Designing a minibinder against UPF0122 protein BHW43_09035

How does a small protein cover a surface where oily side chains lie among charged ones? Burying phenylalanine and methionine is generally favorable, but neighboring arginines and aspartates need partners if they are to give up their water. That is the problem posed by our target, UPF0122 protein BHW43_09035 from Phascolarctobacterium, at a largely helical site. Every structure here is predicted, and every binding outcome is inferred from those models rather than measured.

The target sequence is: MSAEEIFAQRMRLGRLFDIYGGLLTAKQKQCLGLYFYDDLSLSEISEELGVSRQAVHDLLKRVEQLLERYEASLKVLSREEELHAKLQQAIDLLETPDEAKKDEAVQMLKELCNEGR

The starting binder, 93 residues long, is: SNREQLELLLAAFKELAFRVNDRKAEREALEIVAKSKDNLEGYKKAFEKLKKLVDKVFKKYPWIQKSERANDRYFVKRIKKMIEKIEKEIASQ

Predicted starting complex, target first:
Amino acid sequence: MSAEEIFAQRMRLGRLFDIYGGLLTAKQKQCLGLYFYDDLSLSEISEELGVSRQAVHDLLKRVEQLLERYEASLKVLSREEELHAKLQQAIDLLETPDEAKKDEAVQMLKELCNEGR
Amino acid sequence: SNREQLELLLAAFKELAFRVNDRKAEREALEIVAKSKDNLEGYKKAFEKLKKLVDKVFKKYPWIQKSERANDRYFVKRIKKMIEKIEKEIASQ
């Protein structure tokens, strides 16, 4: 896995933690919070929690798999990303000096508002 | 390698551009890396352009650094640390 892919996977995990963190156990939340919010290395988390570095690694891997299972069922992140992409399209149209594109953006935004109902 | 570090910074910048909803900034970053020569001079030039683009985005969207979302604030810390690490490595080359 490339460094770029590893970084992207970490950012995805952070987004999933923001969405589904309330479904995690206190221990899982503590470990992920140290990892994402306090930006601790695995070695630093190991020292903080009094467990081996391998135990931290295994816990993070299990929590990642759990968060992905929640997302596979609930698709909250996927739906947020889809909405973001549609909103970005509307923004791009409005930044173009073209009345037809302005009308297109307004219609797109009205459709998004109706979908939210 | 220098190429891997540049691509990692590009990935971080794409994430920044996504969080601030600035697709034009994303396209600028992609162009900077696509046009970079695969040598030390090209790497240093591309890095400096991306660093300036990060600074420009932080000035244009100052709210990202104070975001109510903890993950946004964490991400801002990470991209700043990444830039500092690359600067240190360049200084040692």

Each candidate is made from the template, meaning the best design so far.

What happens with asparagine in place of Glu7 and leucine in place of Phe75? The binder's Glu7 lies near the target's Glu4, and its Phe75 rests on target Phe7 and Met11. Predicted binding strength increases, and both changes enter the template. Asn7 only grazes target Glu4, Leu75 stays on Met11, and binder Asn71 gains a backbone hydrogen bond with target Asp18. Relief of charge repulsion may help, but neither change can be credited alone.

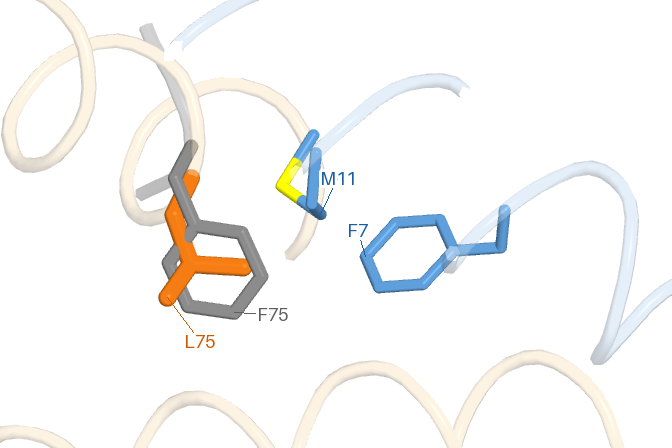
Leucine (orange) in place of binder Phe75 (gray), with target Phe7 and Met11 in blue. Each close-up shows one of several predicted models, with close polar atoms joined by dashes; the text goes by what most predictions agree on, which may be fewer bonds.

Can we order phenylalanine in place of Arg78 without fear of losing binding? This arginine, on the binder's fifth helix, hardly reaches target Phe7 and Asp39. Yes, binding is predicted to improve, and this becomes the template. The new ring settles against Phe7, which probably suits a nonpolar neighbor better than a charged one.

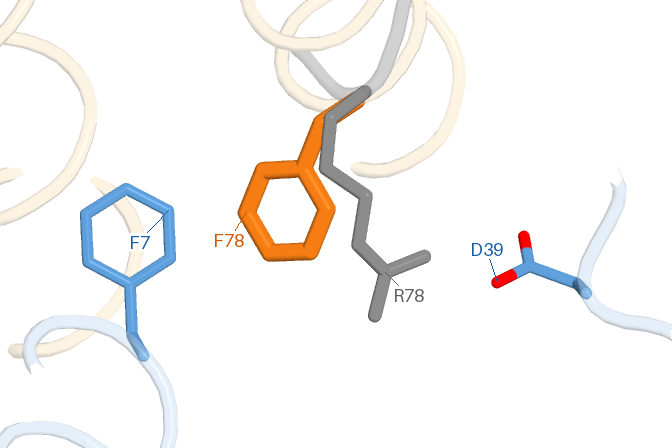
Phenylalanine in place of binder Arg78, with target Phe7 and Asp39.

Do histidine in place of Asn21 and methionine in place of Arg23 weaken the interaction? Asn21, in a binder loop, hydrogen-bonds to target His84, while Arg23, on the second helix, touches target Gln88 and forms a salt bridge with Asp92. Yes, the modelled interaction weakens, so the template stays. The replacements still touch His84 and Gln88, but both polar links disappear, and either loss could matter.

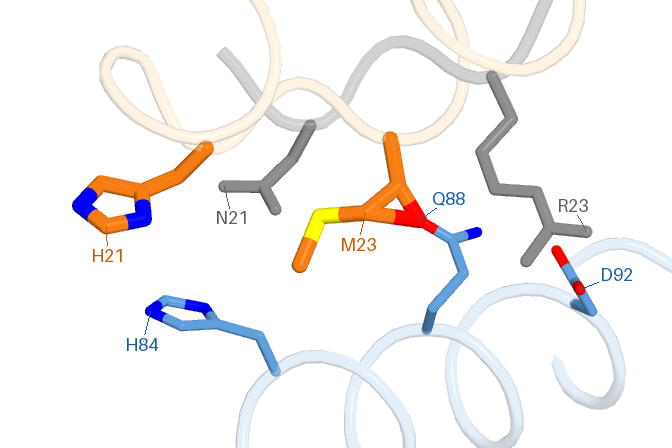
Histidine and methionine in place of binder Asn21 and Arg23, with target His84, Gln88 and Asp92.

What is the effect of glutamate in place of Arg23, the partner of target Asp92? Computed binding strength decreases, and the change is dropped. Two negative charges now sit where the salt bridge was, so repulsion is a likely cause.

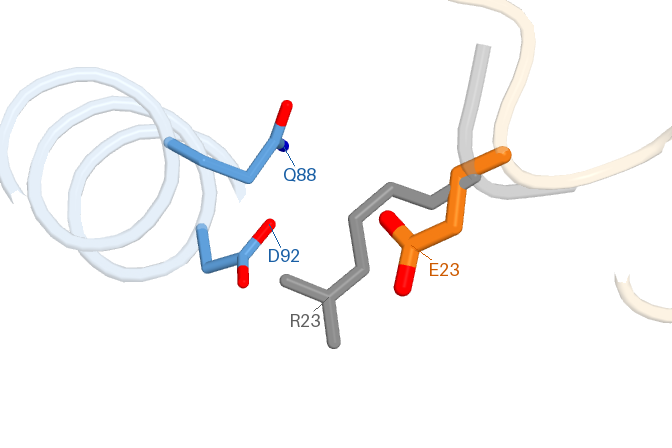
Glutamate in place of binder Arg23, with target Gln88 and Asp92.

Is it safe to order arginine in place of Ala12, which sits on the binder's first helix against target Phe7? No, predicted binding drops sharply, and we keep the template. The candidate cannot be placed on the target with confidence, so there are no contacts to interpret. Perhaps a long, charged side chain cannot fit where a methyl group did.

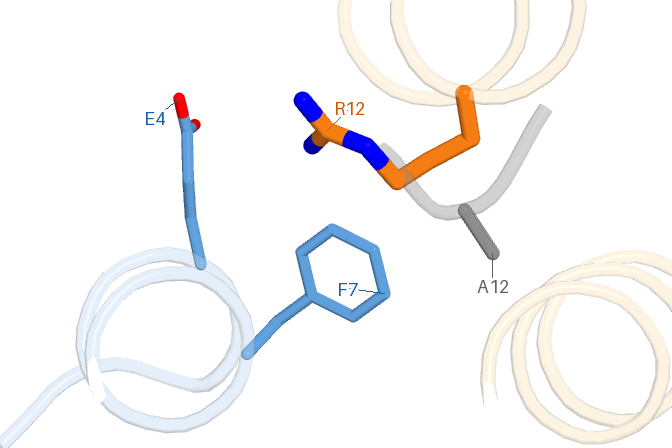
Arginine in place of binder Ala12, with target Glu4 and Phe7.

Does phenylalanine in place of Leu8 loosen the complex? This first-helix leucine lies against target Ala3 and Phe7. Yes, the interaction is predicted to weaken, and leucine stays. The ring touches the same two residues and some contacts appear elsewhere, so the contacts do not explain the loss.

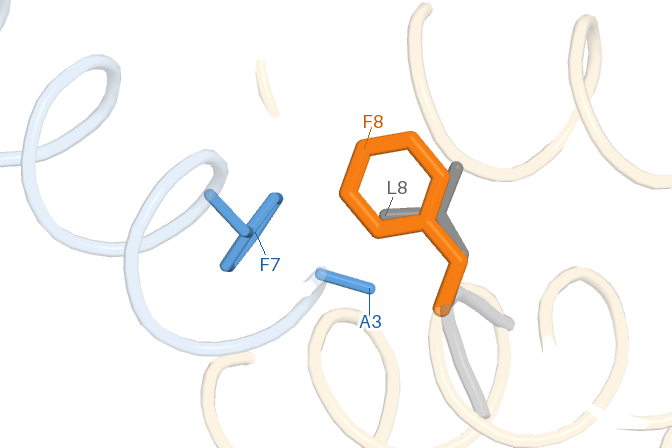
Phenylalanine in place of binder Leu8, with target Ala3 and Phe7.

How does binding respond to glutamate in place of Tyr74? From the fifth helix, the tyrosine hydrogen-bonds to target Arg10 and leans on both Arg10 and Met11. Predicted strength is essentially unaffected, and the template stands. Glu74 forms a salt bridge with Arg10 and touches target Met11 and Phe36, but also approaches the target's negative Asp39. Gains and costs may cancel.

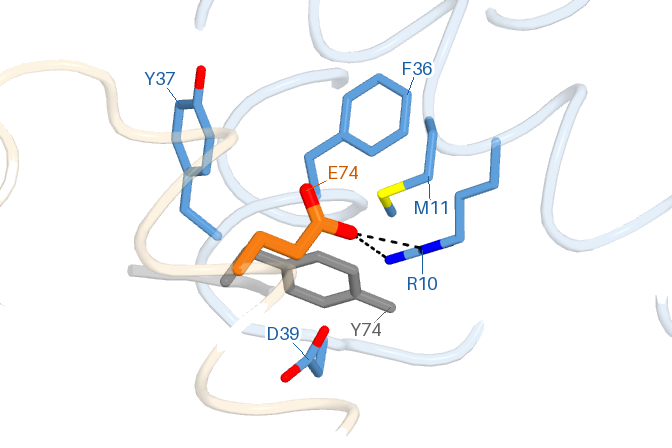
Glutamate in place of binder Tyr74, with target Arg10, Met11, Phe36 and Asp39.

Could we order tyrosine in place of Ala11 and keep binding? This first-helix alanine just brushes target Glu4 and Phe7. Yes, binding is expected to hold steady, though the change is not adopted. Tyrosine makes fuller contact with both, suggesting that there is room here but little reward for filling it.

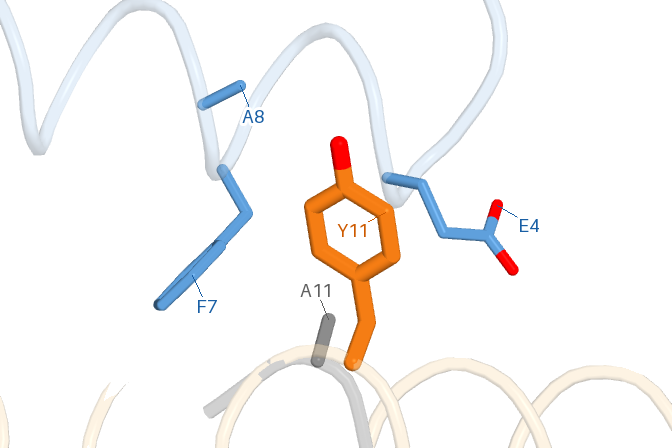
Tyrosine in place of binder Ala11, with target Glu4, Phe7 and Ala8.

Do methionine in place of Leu8 and histidine in place of Asn21 weaken binding? The leucine touches target Ala3 and Phe7, and the asparagine hydrogen-bonds to target His84. Yes, modelled binding weakens, and neither is kept. Met8 retains both partners, while His21 keeps the hydrogen bond and rests against target His84 and Ile91. These contacts reveal neither the cause nor which change is responsible.

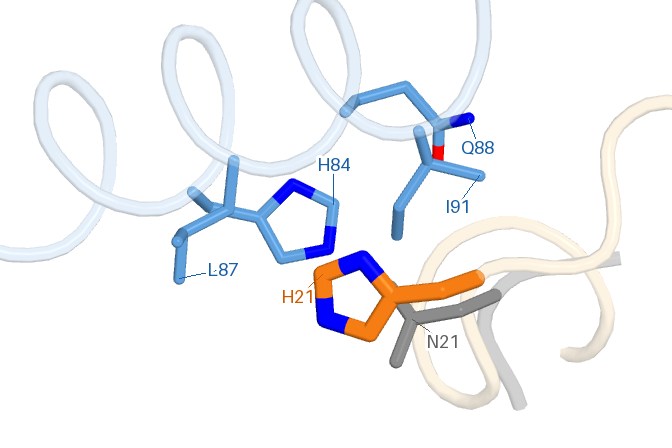
Histidine in place of binder Asn21, with target His84, Leu87, Gln88 and Ile91.

What does valine in place of Ala11 do, given alanine's faint contact with target Glu4 and Phe7? Computed binding strength is about the same, so alanine remains. Like tyrosine, valine meets both residues more fully, again with no evident benefit.

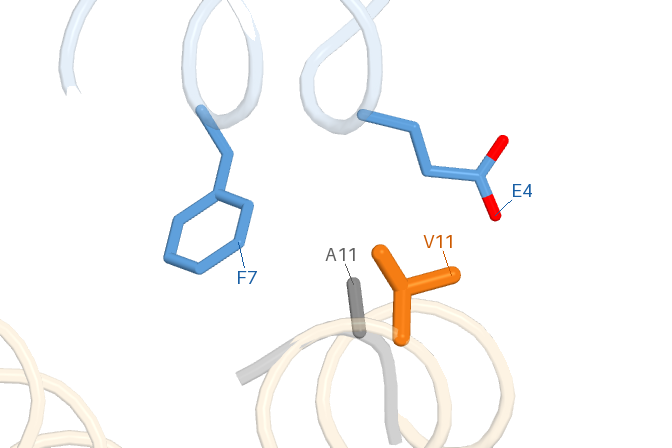
Valine in place of binder Ala11, with target Glu4 and Phe7.

Can we safely order serine in place of Ala12 with tryptophan in place of Tyr74? The alanine touches target Phe7, and the tyrosine engages target Arg10 and Met11. Yes, predicted binding holds steady, and the template is unchanged. Ser12 stays against Phe7, plausibly because it is still small. Trp74 covers Phe7, Arg10 and Met11, and hydrogen-bonds to target Asp39 instead of Arg10. The two changes could also be offsetting each other.

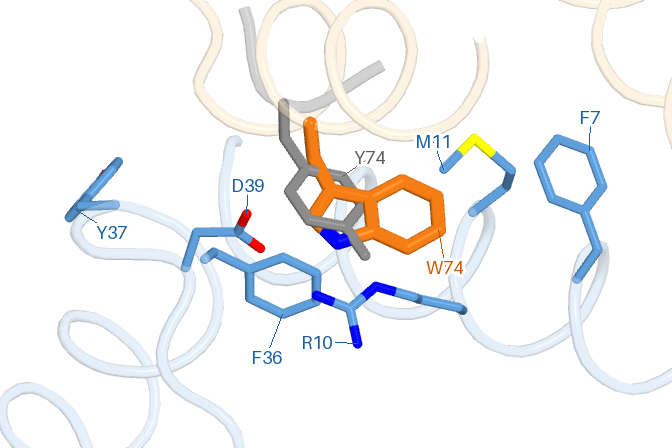
Tryptophan in place of binder Tyr74, with target Phe7, Arg10, Met11 and Asp39.

Does serine in place of Asn71, which meets target Gly14 from the fifth helix, weaken the interaction? No, the predicted interaction tightens greatly, and this is the new template. Ser71 lies against target Gly14 and Arg15 and makes both backbone and side-chain hydrogen bonds with Asp18. Nearby, binder Glu68 gains a backbone hydrogen bond with target Tyr37, and binder Arg69 and Ala70 reach target Asp18 and Phe17 respectively, although binder Tyr74 loses its hydrogen bond to Arg10. The shorter side chain probably lets this whole stretch sit closer.

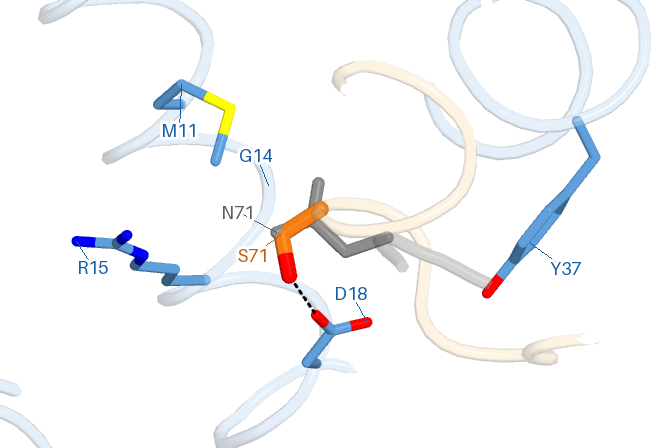
Serine in place of binder Asn71, with target Gly14, Arg15, Asp18 and Tyr37.

What is the impact of phenylalanine in place of Leu8 on this template, where the leucine touches target Ala3 and Glu4? Predicted binding strength falls steeply, and the change is rejected. Phe8 contacts target Ala3 and Phe7. Further away, binder Glu68 loses its bond with target Tyr37, and binder Ala70 leaves target Phe17 and Phe36. The ring may shift how the whole binder sits.

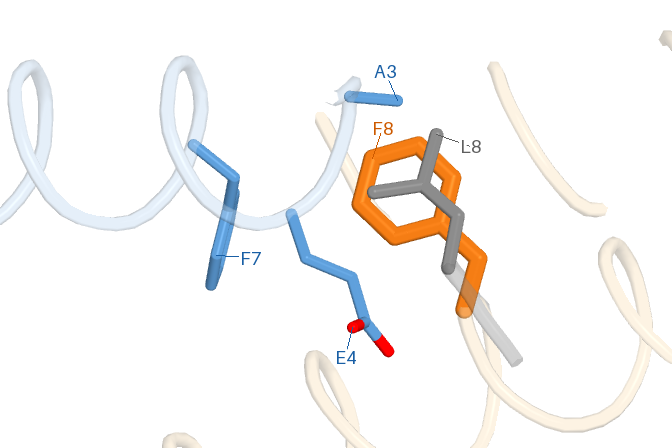
Phenylalanine in place of binder Leu8, with target Ala3, Glu4 and Phe7.

May we order glutamine in place of Arg23 without worry, when the arginine touches target Gln88 and pairs with Asp92? Yes, binding is expected to hold, though the template keeps arginine. Gln23 still touches Gln88 and hydrogen-bonds to Asp92, so a positive charge seems dispensable here.

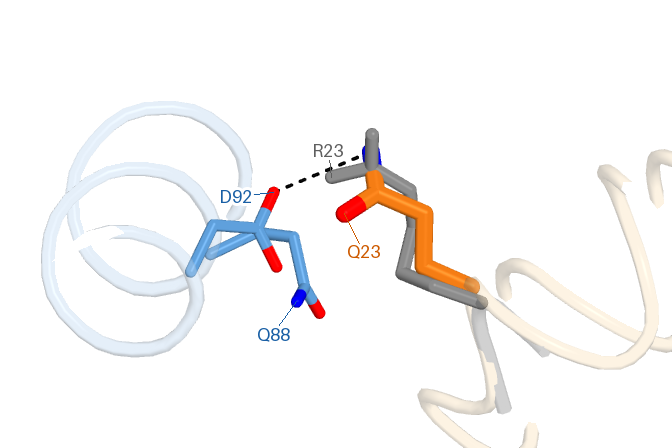
Glutamine in place of binder Arg23, with target Gln88 and Asp92.

Does the interaction suffer if glutamine in place of Arg23 comes with isoleucine in place of Glu68? Arg23 has the same partners as before, and Glu68, in a binder loop, makes a backbone hydrogen bond with target Tyr37. No, the modelled interaction is essentially unaffected, and the template stays. Ile68 preserves that bond, presumably because it does not depend on the side chain. Gln23 touches Gln88 without bonding to Asp92, so even that link appears optional.

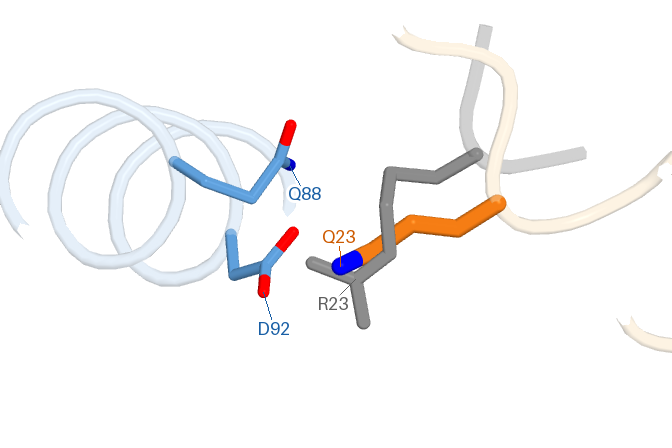
Glutamine in place of binder Arg23, beside target Gln88 and Asp92.

What follows from tyrosine in place of Phe18 and valine in place of Leu75? The first-helix phenylalanine rests on target His84, and the leucine on target Phe7 and Met11. Computed binding strength is about the same, and neither change is carried forward. Both replacements keep those partners, probably because one is still aromatic and the other still nonpolar, while contacts elsewhere are both gained and lost.

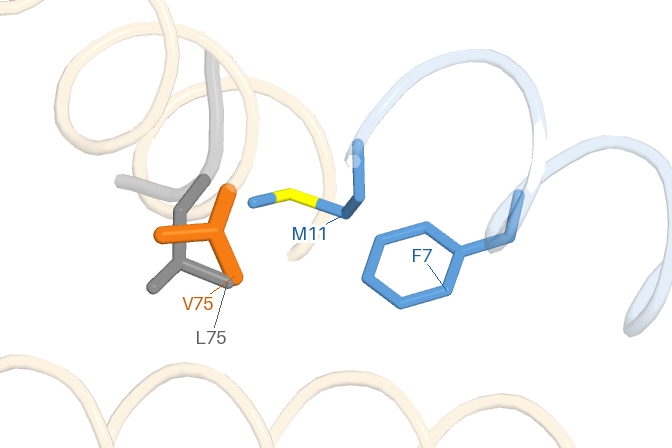
Valine in place of binder Leu75, with target Phe7 and Met11.

Can we order glutamine in place of Leu8 and tyrosine in place of Ala70 without losing binding? The leucine touches target Ala3 and Glu4. The alanine nestles against target Phe17, Phe36 and Tyr37, with a backbone hydrogen bond to Asp18. No, predicted binding drops a long way, and the template stands. Gln8 loses Glu4, Tyr70 loses Phe36, and binder Glu68 loses its bond with Tyr37. Added polarity at the first position, crowding at the second, or both may be responsible.

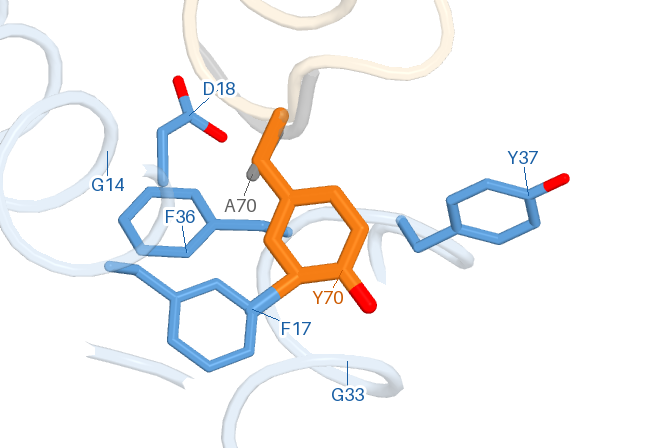
Tyrosine in place of binder Ala70, with target Phe17, Asp18, Phe36 and Tyr37.

The best design overall carries Asn7, Ser71, Leu75 and Phe78. It is predicted to bind far better than the start, with a confidently modelled interface.

Its sequence is: SNREQLNLLLAAFKELAFRVNDRKAEREALEIVAKSKDNLEGYKKAFEKLKKLVDKVFKKYPWIQKSERASDRYLVKFIKKMIEKIEKEIASQ

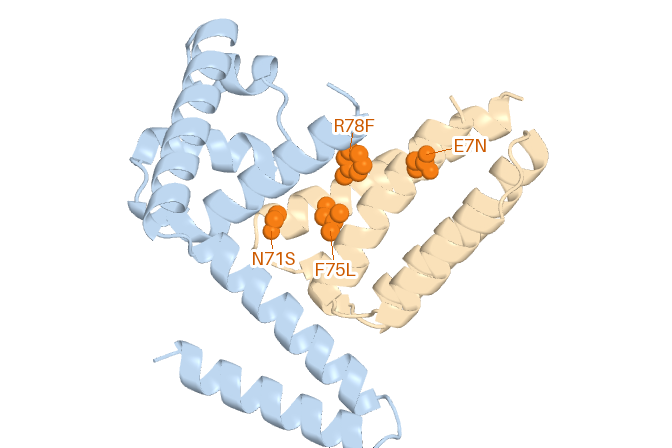
The final complex, with the target pale blue, the binder pale orange and side chains that differ from the start as orange spheres.

So what does this target want? The predictions favor nonpolar cover for its Phe7 and Met11, supplied between them by binder Ala12, Tyr74, Leu75 and Phe78. They strongly favor serine at binder position 71, small enough to approach target Gly14 and able to hydrogen-bond to Asp18, with Ala70 beside it against the target's aromatic rings. Leucine is the preferred residue among those tried at position 8. Around this core, binder Phe18 offers a ring to target His84, while binder Glu15, Arg23 and Lys81 pair with target Arg15, Asp92 and Asp39 respectively. Glutamine also serves at binder position 23, and positions 11 and 74 accept quite different side chains.

The predictions argue against arginine at binder position 12, phenylalanine at 8 and a negative charge at 23. Histidine at 21, methionine at 8 or 23, glutamine at 8 and tyrosine at 70 deserve caution too, though each appears only alongside another change.